The starting design is a 73-residue helical minibinder that lays its second helix across the target, a Rap1a immunity protein domain-containing protein from Devosia psychrophila.

Target: MKTRSKVLGVLLTAALPISPAQAEPRTMIVTVEELQEDCAGEQQLCLGFVVAVADALEATAWPAKRSCRGNEVQLQEILDYARPLIEEPDANKSDGPAFDYLANAFVEKWPC

Starting binder: MEERLKELKEILRAIRAGEIPRVIDYRNIYALAHGYLVANEEEGNEELKKIAEEVIELAEEFIEENAGQDDAQ

Modelled complex:
């Protein structure tokens, strides 16, 4: 059973209107904790997620945050940097958004 | 994998229905869909590929339209 199914709480198909009267909307698609689980068990999914974050930060189409890695930074270096961040995340970030968690780290590591 | 495809279809449905209003969730959906594409490379499921690519496209459009208002509530 995939733990990410809880991220799509609306998938409780028998009760489609799970959220209409709720005080909070469904808030997180992928948390840091969920990414940690994916990276422990689904290595290719993990790779694709991490690379997508890293590549998005180099693209000019997404100007909110940017990293400046240059040509010499190889995929393996990106993965080696990300791995301990995912395996031992900050305790206060585990239920937060995985994309932004990695993005902030990548921007700090490879600033413009 | 049938469960991955089912999850991506539900994400696509939720996006089209307007049930996902926050830019932060689209950033995570974007990366997740790319993860599924990479995980699918060996198996080569064409339906999964098409759905993941559509999810990526919609997520990119939403993020671009709201980039200057990342937390505009």

Helix 2 covers a largely hydrophobic target surface that includes Leu45, Phe49, Trp62 and Phe99, while helices 1 and 3 add flanking contacts. All structures and binding effects here are computed rather than measured, so they may be mistaken.

Round 1 combines Glu19→Asp in a loop with Tyr30→Phe, Ala31→Lys and Leu32→Phe in helix 2. Introduced together, they greatly impair predicted binding. No reliable pose emerges, but binder Ala31 normally sits against target Phe49 and Phe99, an awkward home for a long, charged lysine. That is a plausible cause, though it isn't isolated.

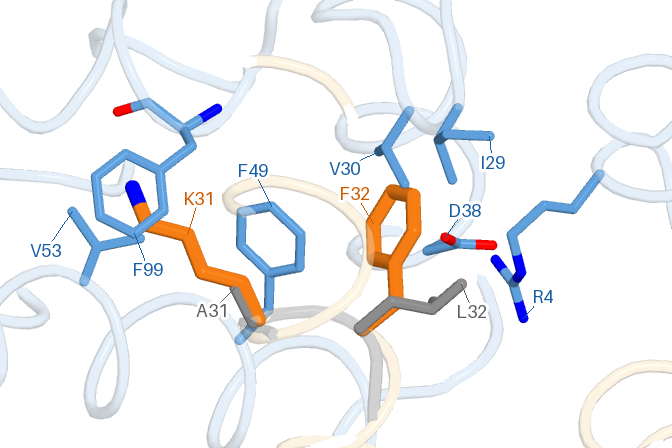
Ala31→Lys and Leu32→Phe overlaid on the earlier pose near target Phe49 and Phe99, with old side chains gray, new ones orange and target residues blue. These views use one predicted model apiece and draw its polar contacts as dashes; the discussion ignores those that don't recur across predictions.

Round 2 tries Arg4→Tyr in helix 1 and Pro21→Glu in the loop. Per the model, binding moves upward, making this the baseline. Tyr4 trades a salt bridge with target Glu42 for a hydrogen bond and packing against it. Position 21 has no lasting contact either way, so tyrosine is the likelier contributor.

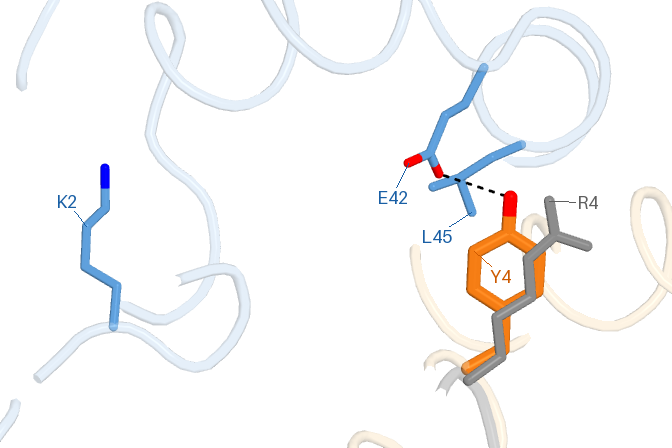
Arg4→Tyr beside target Glu42 and Leu45.

With round 3's Arg27→Tyr and His34→Asp in helix 2, the modelled binder appears to bind far less tightly. Tyr27 lies against target Trp62 and Phe99 but cannot replace arginine's salt bridge to target Asp100. Asp34 still meets target Ala52, which offers its charge no partner. Either could be costly.

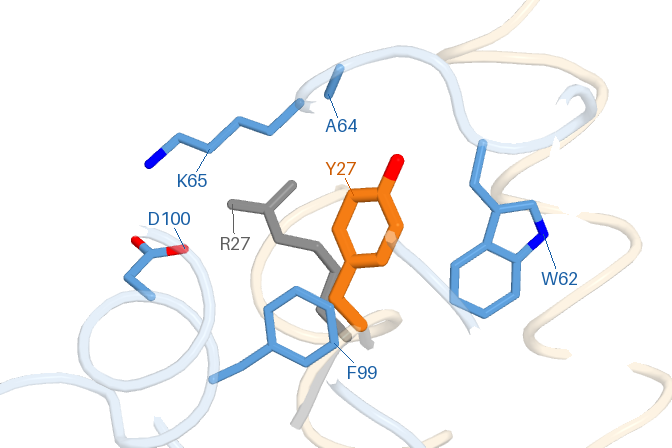
Arg27→Tyr among target Trp62, Phe99 and Asp100.

As for Ile24→Gln and Tyr30→Arg in round 4, the prediction is much looser binding, with no dependable pose. In the baseline, these helix 2 residues rest on the target, Ile24 on Pro97 and Asp100, and Tyr30 on Ala52 and Trp62. More polar side chains may spoil that packing.

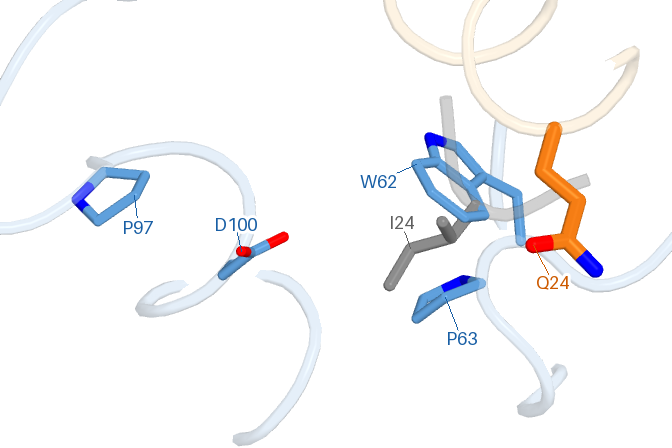
Ile24→Gln near target Pro97 and Asp100.

Round 5 introduces Glu7→Asp, Arg22→Lys, Tyr36→Leu and Glu64→Leu, which impair predicted binding. Leu36 keeps touching target Leu45 and Leu64 settles on target Ala61, but loop residue 22 lets go of target Thr27. The binder shifts, bringing Asp7 to target Arg26 and breaking hydrogen bonds to target Glu42 and Met28. Those losses may outweigh the new contacts.

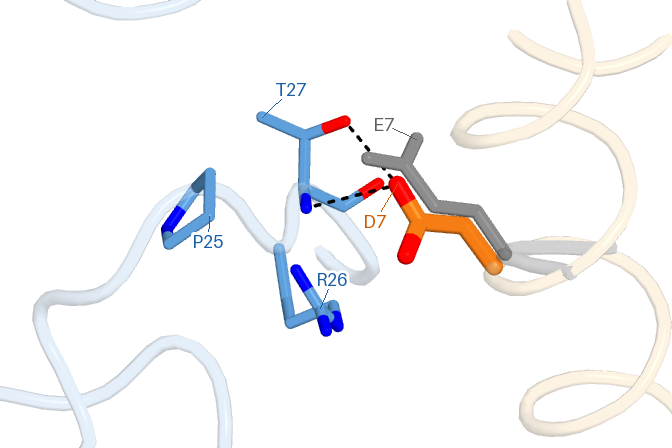
Glu7→Asp near target Arg26, with the old binder overlaid on the new pose.

After Glu7→Lys in helix 1 and Glu64→Ala in helix 3, round 6's computed binding rises, and both are kept. Lys7 gives up glutamate's contact with target Arg4, and Ala64 only grazes target Trp62, so direct contacts don't explain the gain. It may be indirect, as binder Arg27 regains target Trp62 and binder Asn28 recovers a hydrogen bond to target Ala98.

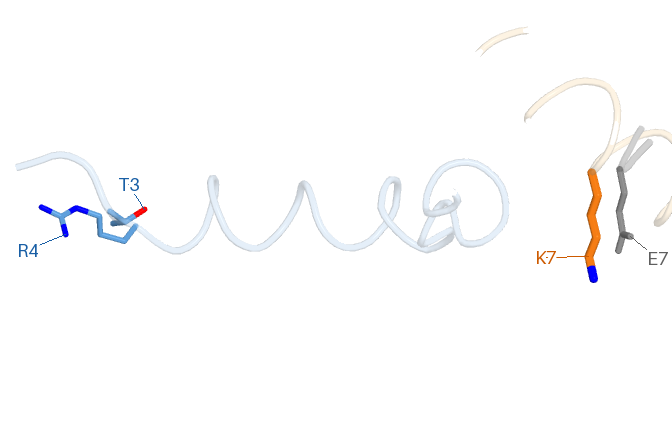
Glu7→Lys near target Thr3 and Arg4.

With Gly35→Met and Tyr36→Gln in round 7, the binder is expected to bind far less tightly, and it cannot be placed with confidence. Gly35 is where helix 2 skims target Leu45, Gly48 and Phe49, probably leaving too little room for methionine. Glutamine may also cover target Leu45 less well than tyrosine's ring.

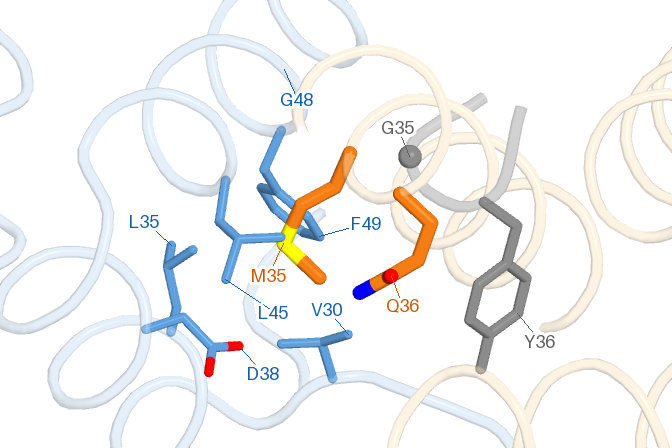
Gly35→Met and Tyr36→Gln facing target Leu45, Gly48 and Phe49.

For round 8's Glu10→Ser, Arg27→Thr, Ile29→Phe and Ala67→Arg, the model predicts much looser binding. Binder Phe29 adds packing on target Met28, and Arg67 reaches the backbone of target Ala61. These gains apparently cannot offset losing the salt bridge to target Asp100 and binder Asn28's hydrogen bonds to target Ala98 and Phe99.

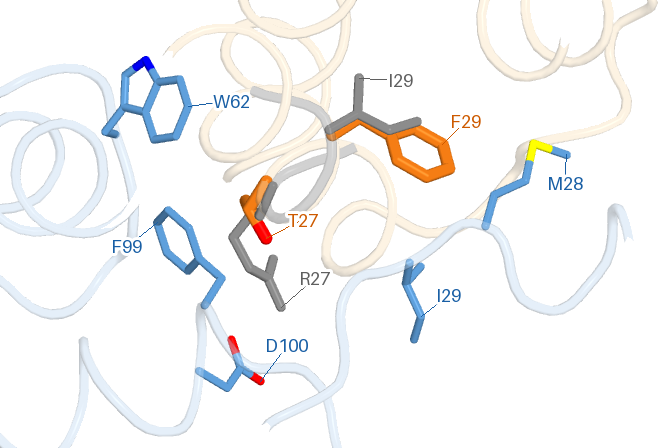
Arg27→Thr and Ile29→Phe near target Met28, Phe99 and Asp100.

Round 9 brings in Tyr4→Phe, Glu19→Gln, Ile24→Val and Asn28→Asp, which improve predicted binding and all join the baseline. Phe4 still rests on target Glu42 and Leu45 without its hydroxyl, and Val24 keeps target Pro97. Asp28 hydrogen-bonds to the target backbone at Val30 as well as Ala98 and Phe99, plausibly because a carboxylate suits backbone NH groups.

Meanwhile, previously idle position 19 now hydrogen-bonds to the backbone of target Glu24 and Arg26. Binder Glu10 gains a salt bridge to that arginine, and binder Ile20 settles against it and target Met28. The credit can't be divided among the replacements.

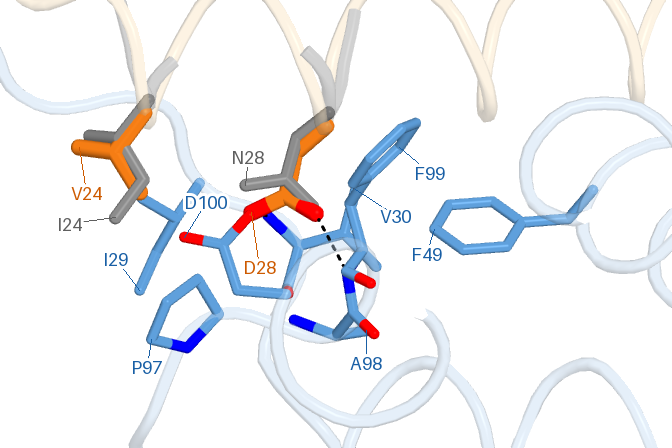
Asn28→Asp and Ile24→Val beside target Val30, Pro97, Ala98 and Phe99.

Round 10 makes Ile29→Met, Leu32→Ile, Gly35→Ala and Ala39→Ser along helix 2, and modelled binding moves downward. Met29 leans on target Met28, Ile32 retains target Val30 and Phe49, and Ser39 swaps packing for a hydrogen bond to target Leu45. Ala35 presses on target Gly48 and Phe49, so even a methyl group may crowd this spot.

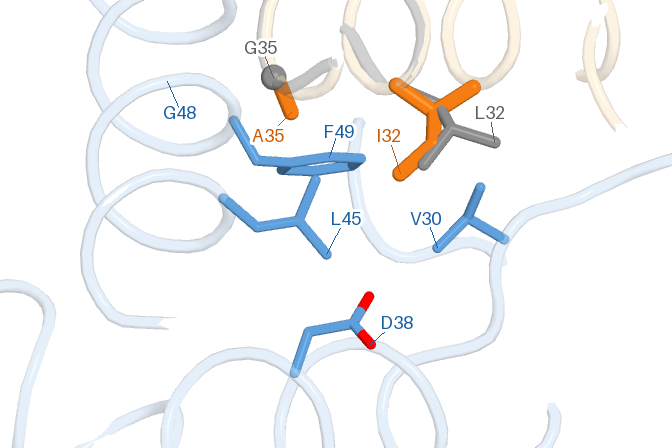
Leu32→Ile and Gly35→Ala opposite target Val30, Gly48 and Phe49.

With Val38→Phe in helix 2 and Ile63→Val in helix 3, round 11 appears to bind less tightly in the model. Phe38 adds contact with target Leu47, and the smaller Val63 stays on target Trp62. However, binder Glu10 and Ile11 lose their hold around target Arg26 and Met28, which may explain the drop.

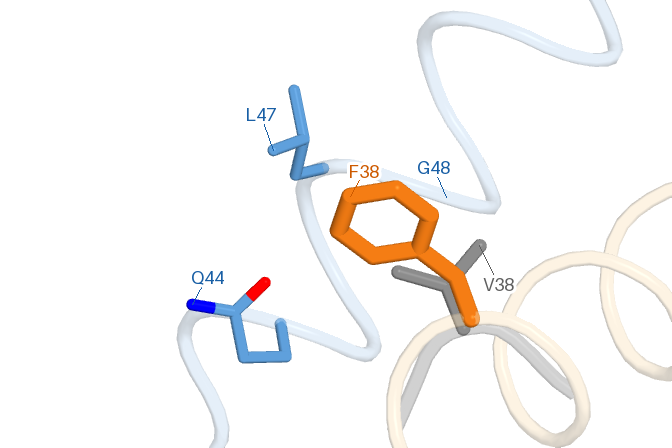
Val38→Phe beside target Gln44, Leu47 and Gly48.

As for round 12's Ile20→Met and Ile29→Ser, predicted binding is looser. Loop residue Met20 keeps target Met28 but loses target Arg26, while position 29 remains marginal. Branched isoleucine may fit the loop better, although new contacts elsewhere blur the explanation.

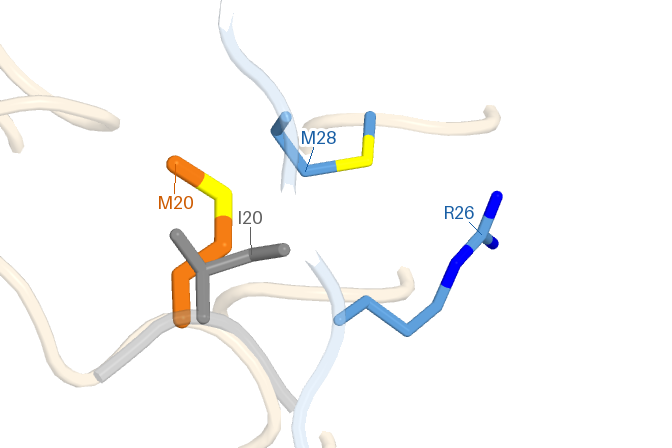
Ile20→Met near target Arg26 and Met28.

Introduced in round 13, Asp25→Leu and Ile63→Val impair computed binding. Leucine finds target Ile29, but its side chain cannot make aspartate's hydrogen bond to the backbone of target Met28. Val63 still meets target Trp62, yet as in round 11 binder Glu10 loses its salt bridge, so valine may share the blame.

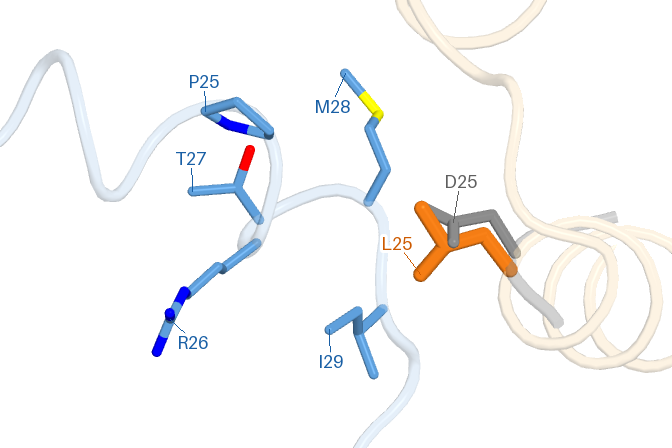
Asp25→Leu alongside target Thr27, Met28 and Ile29.

After round 14's Asp28→Asn, Val38→Phe, Glu60→Ala and Ile63→Val, predicted binding falls below the baseline. Asn28 loses the hydrogen bond to target Val30, consistent with a preference for aspartate, and Ala60 merely brushes target Trp62. Phe38 and Val63 both appear in earlier weaker variants, so this is no clean test.

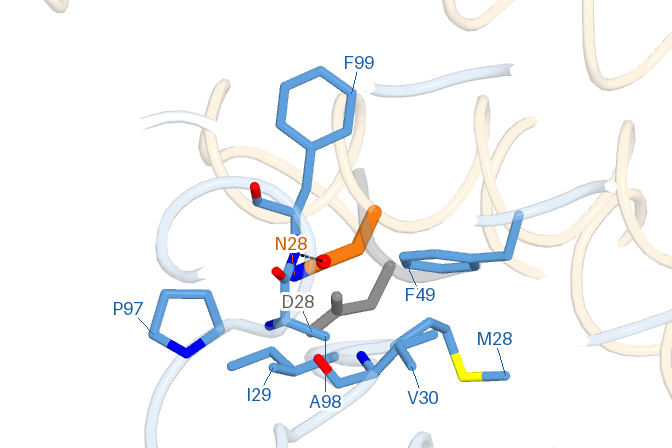
Asp28→Asn among target Val30, Ala98 and Phe99.

With Asp28→Glu and Ile29→Val in round 15, the binder is predicted to bind far less tightly. Val29 touches target Ile29, but Glu28 loses the hydrogen bonds to the backbone of target Val30, Ala98 and Phe99. The charge is unchanged, suggesting that one extra methylene pushes the carboxylate out of position.

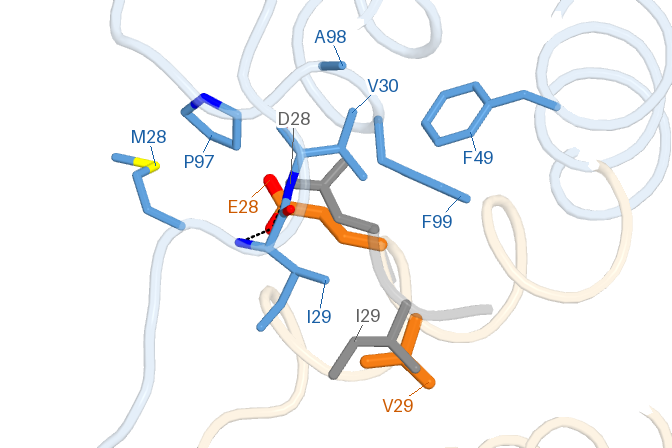
Asp28→Glu and Ile29→Val near target Ile29, Val30 and Phe99.

For Glu10→Arg and Ile20→Val in round 16, modelled binding is much looser. The binder shifts, and both positions disengage from target Arg26 and Met28. Arginine probably repels the target's arginine where glutamate attracted it, and valine may be too short to pack there.

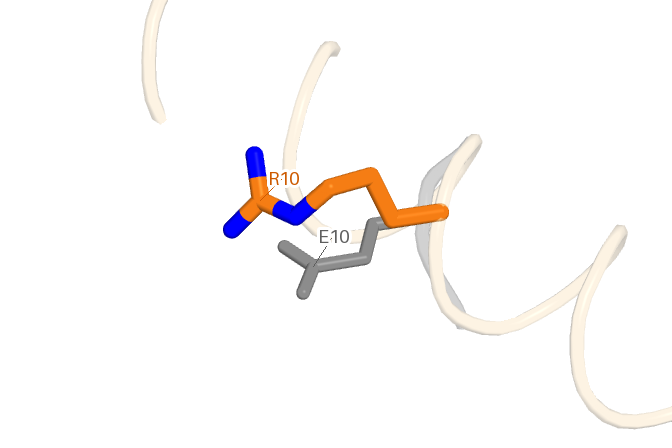
Glu10→Arg with the old binder overlaid on the new pose and no target residue close enough to draw.

The best design is therefore round 9's, predicted to bind far better than the start. It carries Arg4→Phe, Glu7→Lys, Glu19→Gln, Pro21→Glu, Ile24→Val, Asn28→Asp and Glu64→Ala.

Final binder: MEEFLKKLKEILRAIRAGQIERVVDYRDIYALAHGYLVANEEEGNEELKKIAEEVIELAEEFIAENAGQDDAQ

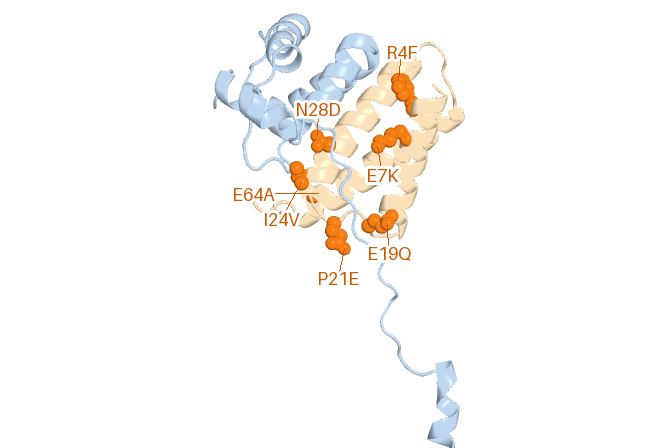
The final complex, with the target pale blue, the binder pale orange and side chains that differ from the start as orange spheres.

Although every replacement comes bundled with others, the predictions favor a helix 2 anchored by Arg27, paired with target Asp100, and a short hydrogen-bond acceptor at 28, preferably aspartate. Around these they favor hydrophobic or aromatic residues at binder positions 24, 30, 32 and 36, with small Ala31 and Gly35 where the helix runs closest. At the edges, they favor an aromatic at 4, Ile63 against target Trp62, and binder Glu10, Gln19, Ile20 and Asp25 holding the target loop from Ala23 to Met28. They argue against bulk at binder positions 31 and 35, positive charge at 10, a longer acid at 28, and trading well-placed polar contacts for extra packing.